Reshaping a minibinder for a protein tyrosine phosphatase

The starting design is a helical minibinder of 81 residues that lies mainly across the surface loops of its target, a protein tyrosine phosphatase from Propionibacteriaceae. All structures and effects described here are what a prediction model expects, and real binding may differ.

Target: MGLDVVFLCLGNICRSPMGERVALSHVRDTPWAGLVRVTSAGASAEEEGNPMDPRARAALTGRGYDGHTAHVAHRITEAEARRADLIVAAERRHLTALERRGIDLSPDRAVLLTSYVPGARAGSPLPDPWYGAAADFEDTLSVLEAAMPAFLTDLGRRLGGGPRS

Starting design: MDVIEKLPEGPVTMEEMREFVRKKAEYVREYPERARNFPELLEKGPDDFSDEEIEEIYRQAYYLFEGREITDEEHERNFRR

Computed backbone of the complex, before any changes:
């Protein structure tokens, strides 16, 4: 039995596909890589059908990540959200949107990306780079990378059967 | 605060909605294929939309976020002309 992980942002063209690509690259280096599936989705359909933002892809490829030219943005389905073992959201309001759709997001199933970032304030968002410049996409990528050690530790814990009573 | 960040509760003003349209139109003008969910943004300049057309774009954005149409009652509460 493995883990299904979904990165979630608003439009699924910037933050969540970047998170997906970064996570897949770092998961690849673990002994349990074959047990983890990582995908991404959006809280909104506003970009449905569109590829990854070109600036997001440029930031990824510039650091040696797969730019995922086949990416197709989509709004997360209720089935997708219910199947996910872990939803990693860019902002609290993305999780609130799922809750408004009647999806149970117990604390064990849904977290903010920044909860994996050392020193980040509780509840901090991963800011939306869409309105910014290339530097904002570089900042997003750096935060995603900073989250990976704790993220991988959490995945390993979940694969080991969760917290002991 | 961006219009999308205020969905679904608002309140969203006409001025904020016009700024959203302007920024979105600028983006899709550079990348026309990305207008698939707001094709009207390729049809005329961002400042050429009537108040009624801007309100319709707001209703469309709401639909794309919530997966359902906004009711007239909700629209009156959440959108400020």

The binder's opening loop touches target L10, R93, R100 and Y131, and its first helix rests on target W130 and Y131. A middle loop, including positions 31 to 37, follows the target from E46 to P54, while the third helix ends against target S44, A45 and R75. Each design changes the parent, meaning the best binder so far.

How is affinity affected by I to Q at position 4, K to F at 23, Y to V at 27 and N to M at 37? Predicted affinity decreases. In the first helix, V27 loses tyrosine's hydrogen bond to target D53 and scarcely reaches W130. M37 gives up hydrogen bonds to the backbone of target E46 and E48. These losses may outweigh Q4's new bonds to target E46 and R93, and F23's added contact with target W130.

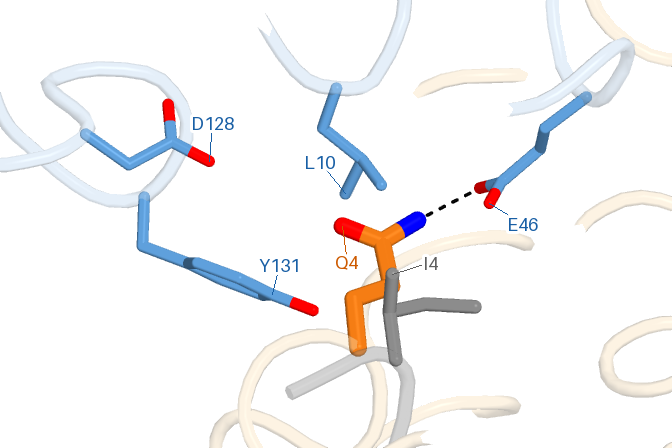
I to Q at position 4, with the old side chain gray, the new one orange, and target L10, E46, D128 and Y131 blue. Here and below, any dashes link polar atoms that lie close in one sampled model; a bond that most other predictions lack is treated as absent in the text.

Is the binder stronger or weaker with E to L at position 9 and N to D at 37? Far weaker, the model predicts, and it finds no reliable placement. Leucine cannot keep E9's salt bridge to target R100, and aspartate would bring negative charge to an acidic target loop. Either could be responsible.

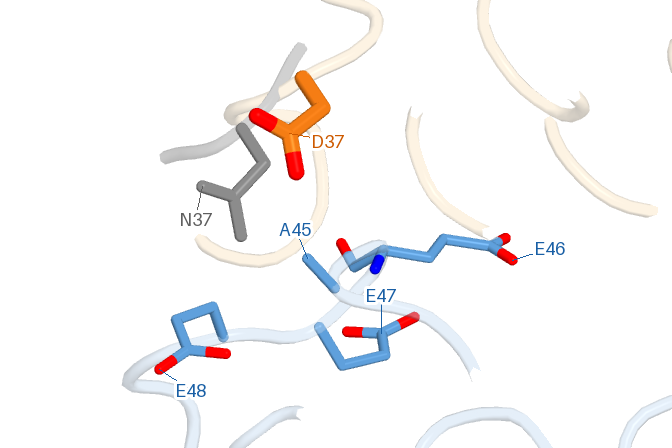
N to D at position 37, beside target E46, E47 and E48.

Do I to V at position 4, E to K at 5, K to E at 24 and L to F at 64 favor binding or disfavor it? They are predicted to disfavor it heavily. The new contacts are uncertain, but reversing K24's charge could turn its salt bridge with target E47 into repulsion, and phenylalanine may crowd target A45 and E46, where L64 fits.

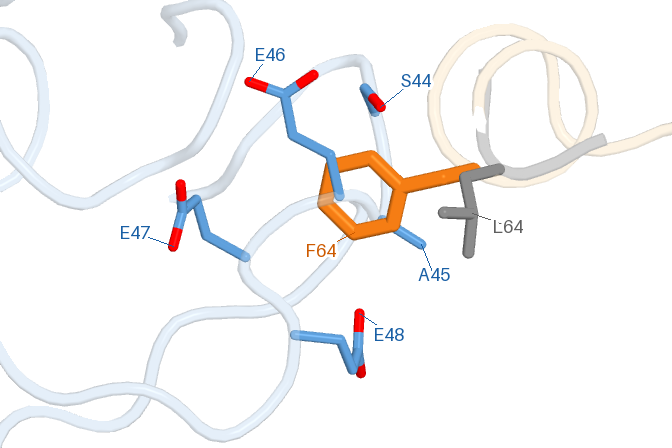
L to F at position 64, overlaid on the parent's pose near target S44, A45 and E46.

What happens to affinity with D to L at position 2, Y to N at 27, L to I at 64 and G to Y at 67? Computed affinity falls sharply, and no dependable complex emerges. The changes remove side chains that hydrogen bond to target Y131 and D53, alter the branching beside target A45 and add bulk near target R75. Their effects cannot be separated.

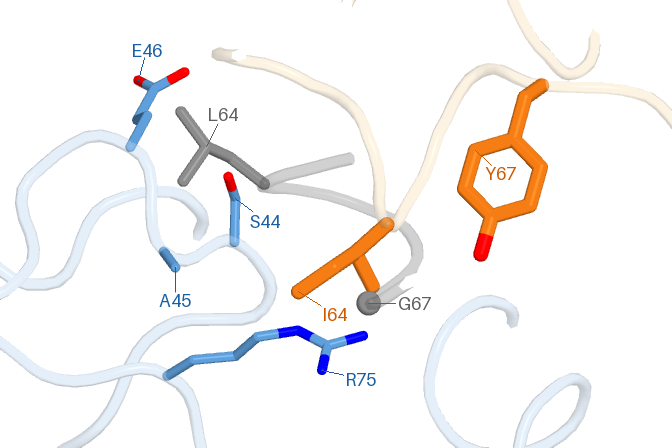
L to I at position 64 and G to Y at 67, overlaid on the parent's pose near target A45 and R75.

Does R to H at position 36 make a stronger or weaker binder? A much weaker one, by prediction. In the middle loop, arginine lies against target G49 and N50 and hydrogen bonds to both, whereas histidine bonds only to the backbone of target E48. Losing reach and positive charge beside this acidic stretch probably matters.

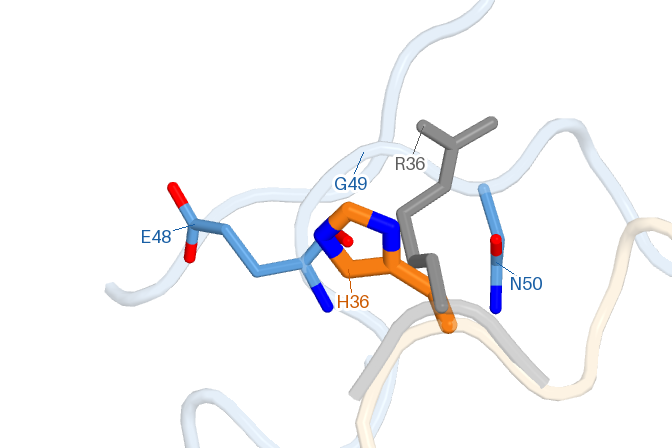
R to H at position 36, beside target E48, G49 and N50.

Is binding helped or hindered by P to W at position 8, K to L at 24, Y to V at 27 and R to H at 34? Modelled binding is greatly hindered, leaving the binder's placement unclear. The original residues meet target R100, E47, W130 and the stretch from N50 to P54, so much of the interface is disturbed at once.

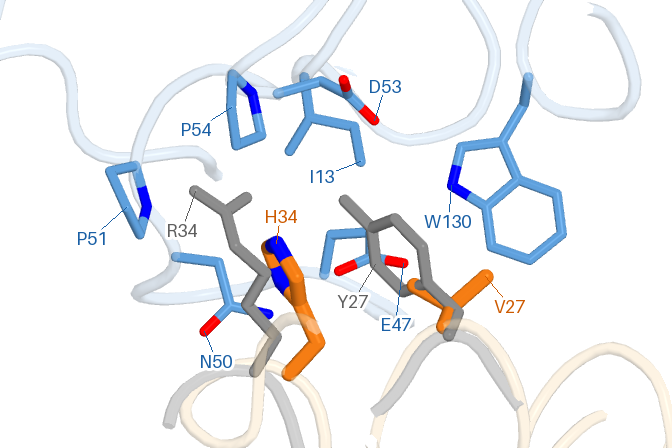
R to H at position 34 and Y to V at 27, overlaid on the parent's pose near target N50, D53 and W130.

How does affinity respond to R to K at position 36 and F to L at 65? No discernible effect is predicted, so the parent stays. K36 only grazes target E48 and G49, hinting that charge matters more here than arginine's hydrogen bonds. In the third helix, L65 trades target L10 and A97 for A43 and keeps its backbone bond to target R75. The changes could also offset each other.

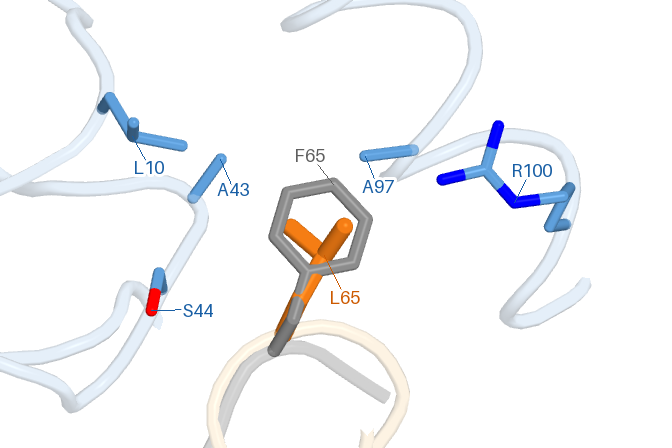
F to L at position 65, among target L10, A43, S44 and A97.

Is a design with Y to F at position 31 and R to Y at 36 stronger or weaker than the parent? It is expected to be far weaker, with no trustworthy bound arrangement. Phenylalanine preserves the ring that Y31 rests on target P54, so losing the charged R36 is the likelier cause.

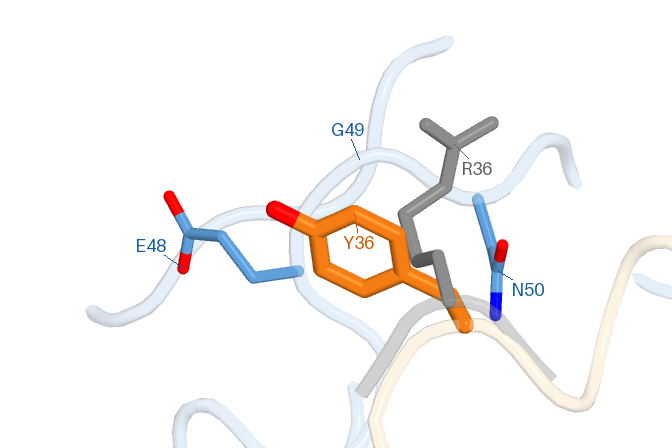
R to Y at position 36, beside target E48, G49 and N50.

Does N to R at position 37 favor binding or disfavor it? It strongly disfavors predicted binding, and the model cannot settle on a fit. Although positive charge might seem suited to an acidic loop, asparagine's short amide bonds to the backbone of target E46 and E48, a geometry arginine probably cannot copy.

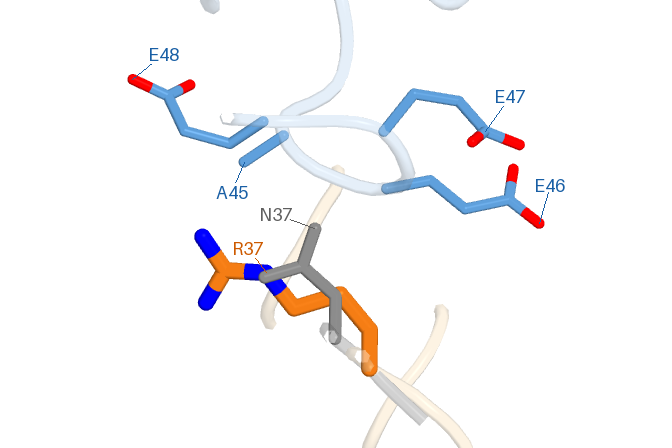
N to R at position 37, beside target E46, E47 and E48.

What does R to I at position 34 do to affinity? Expected affinity decreases. Isoleucine keeps this loop position's packing and backbone bond with target N50, but loses the packing against target P51 and P54 and the bonds to the backbone of P51 and M52. Its short, branched side chain apparently offers little in exchange.

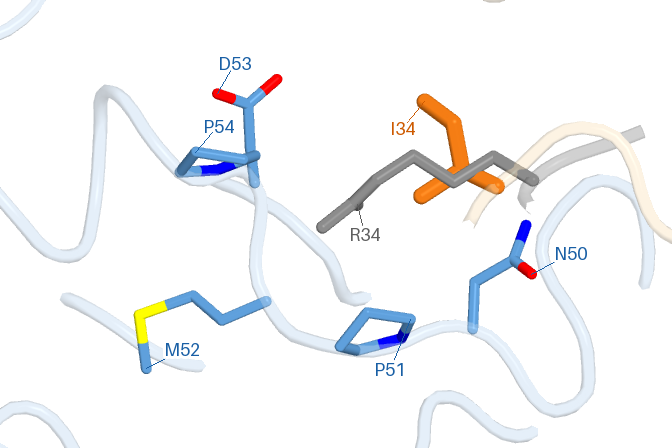
R to I at position 34, beside target N50, P51, M52 and P54.

Is the binder stronger or weaker with E to Q at position 33? Much weaker in the prediction. Both side chains merely brush the target around N50, so their own contacts do not explain the drop. The effect may be indirect, since neighboring binder R34 loses its bond to target P51 and its contact with P54.

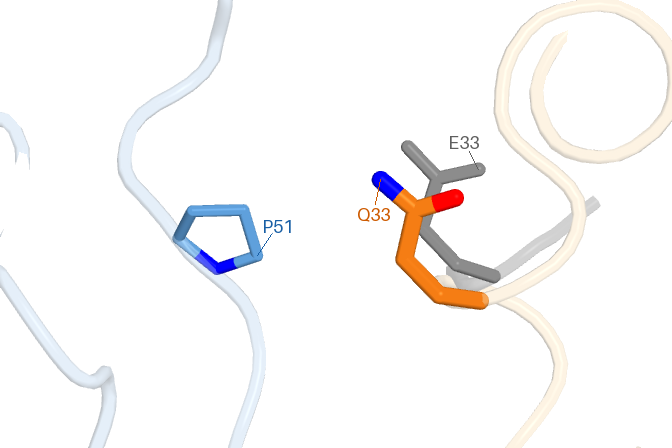
E to Q at position 33, near target P51.

Does R to M at position 34 help binding or hinder it? It is predicted to help, and this design becomes the parent. Methionine gives up arginine's bonds to the target backbone but keeps its own backbone bond to target N50, and nestles against target I13, N50 and P51. A flexible, unbranched chain seems to reach nonpolar surface that isoleucine misses. The gain comes despite binder R36 losing its bond to target N50.

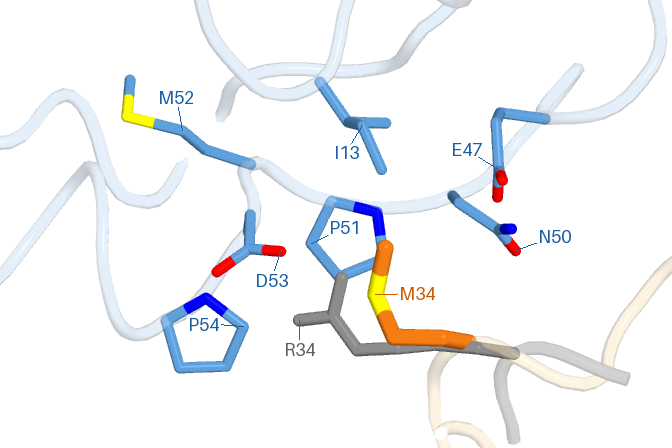
R to M at position 34, among target I13, N50, P51 and P54.

How is affinity affected by D to E at position 2 and L to I at 64? Modelled affinity decreases. E2 still touches target Y131 but loses the hydrogen bond. I64 still meets target A45 and E46 but loses the backbone pairing with A45, perhaps because branching close to the main chain shifts the helix end.

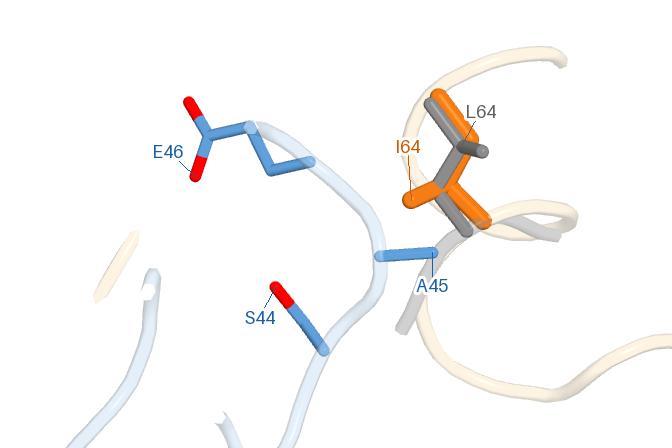
L to I at position 64, beside target S44, A45 and E46.

Do E to H at position 33 and R to L at 36 strengthen or weaken the binder? They are predicted to weaken it greatly. Local contacts with target P51 and G49 persist, yet binder I4 and E5 lose their packing against the target. Removing the charge at 36 is again a plausible cause, though position 33 is also sensitive.

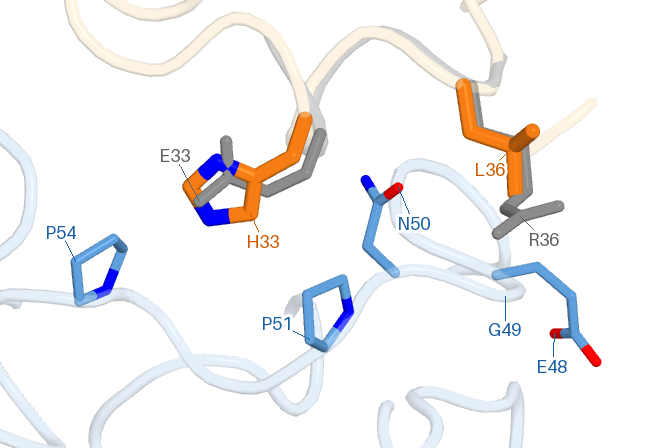
E to H at position 33 and R to L at 36, near target G49, N50 and P51.

Do E to K at position 5, P to D at 8, F to Y at 20 and E to H at 66 favor binding or disfavor it? Neither, it seems from the model, and the parent stays. K5 and D8 form salt bridges with target E91 and R100 respectively, and Y20 hydrogen bonds to target E46. Losing E66's salt bridge to target R100 may cancel these gains.

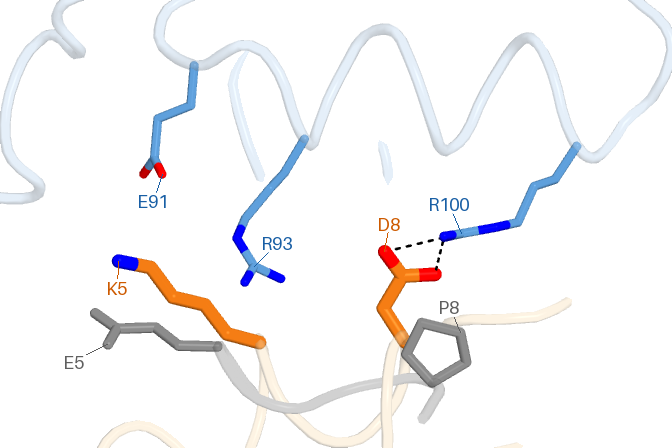
E to K at position 5 and P to D at 8, with target E91, R93 and R100.

What happens to affinity with K to R at position 6, E to D at 9, M to L at 14 and F to L at 65? Predicted affinity increases, and all four changes carry forward. Only position 65 touches the target steadily, with leucine exchanging target L10 for A43 while holding S44 and R75. That change brings no net gain when paired with K36, so it cannot take sole credit; the others may act indirectly.

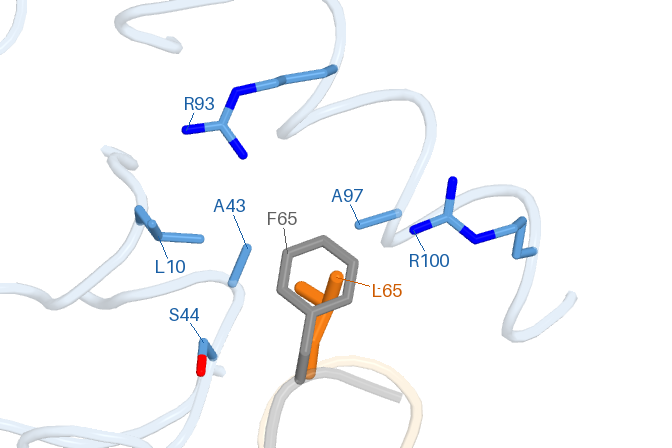
F to L at position 65, among target L10, A43, S44 and A97.

Is the binder stronger or weaker with L to G at position 65? Weaker, the model suggests. Glycine has no side chain to set against target A43 and S44, and the backbone bond to target R75 disappears. Binder L64 also loses its bond to target S44, as though the helix end has loosened.

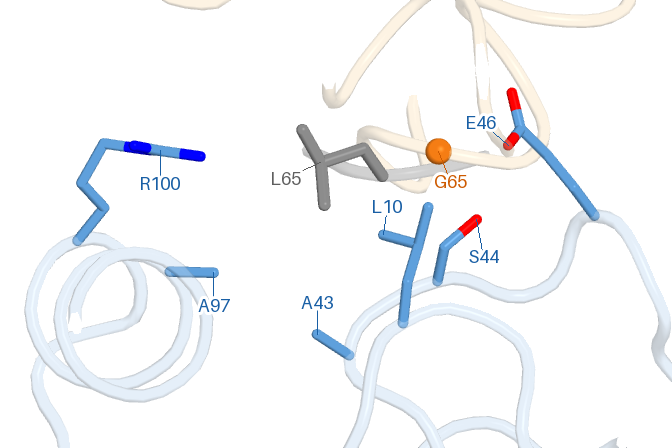
L to G at position 65, near target A43, S44 and E46.

Do E to D at position 5 and F to Y at 20 favor binding or disfavor it? They favor computed binding, and both are kept. In the opening loop, the shorter D5 makes a salt bridge with target R93, though it remains near the like charges of target E91 and D128. In the first helix, Y20 settles against target Y131, which phenylalanine hardly reaches, and hydrogen bonds to target E46. Either change may contribute.

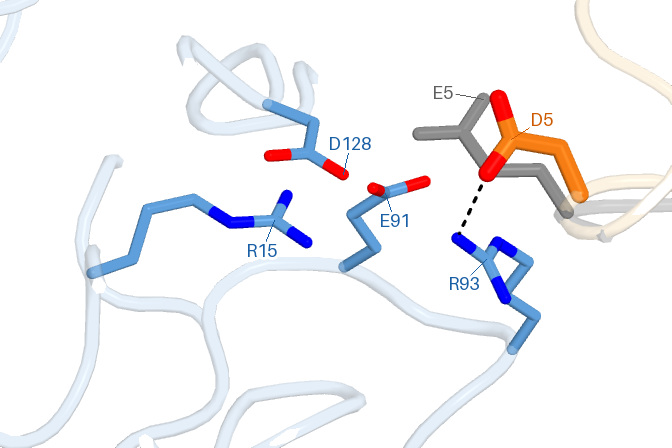
E to D at position 5, among target E91, R93 and D128.

This last design is the best overall, predicted to bind far better than the start. It carries D5, R6, D9, L14, Y20, M34 and L65.

Final design: MDVIDRLPDGPVTLEEMREYVRKKAEYVREYPEMARNFPELLEKGPDDFSDEEIEEIYRQAYYLLEGREITDEEHERNFRR

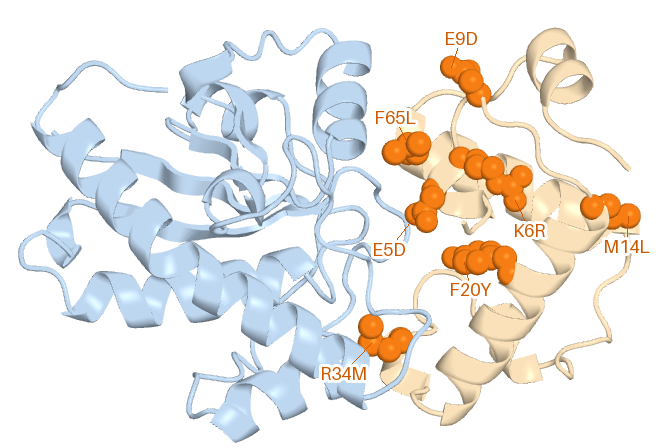
The final complex, with the target pale blue, the binder pale orange and side chains that differ from the start as orange spheres.

What does this target want from a binder? The predictions favor a middle loop closely fitted to target E46 through P54. That means flexible, nonpolar methionine at position 34, a small neutral amide at 37 to bond with the target backbone, a long positive side chain at 36 and glutamate retained at 33. Isoleucine at 34, arginine at 37, histidine at 36 and glutamine at 33 each lower predicted affinity on their own.

In the third helix, the predictions favor leucines at 64 and 65, which combine packing with backbone bonds to target S44, A45 and R75, and they disfavor glycine at 65. The best design also sets Y20, K24 and Y27 against target W130 or Y131, each offering a polar group to a nearby target acid, while D5 and E66 pair with target R93 and R100. Support for those choices, and for avoiding isoleucine or phenylalanine at 64, is more tentative because it comes only from combined changes.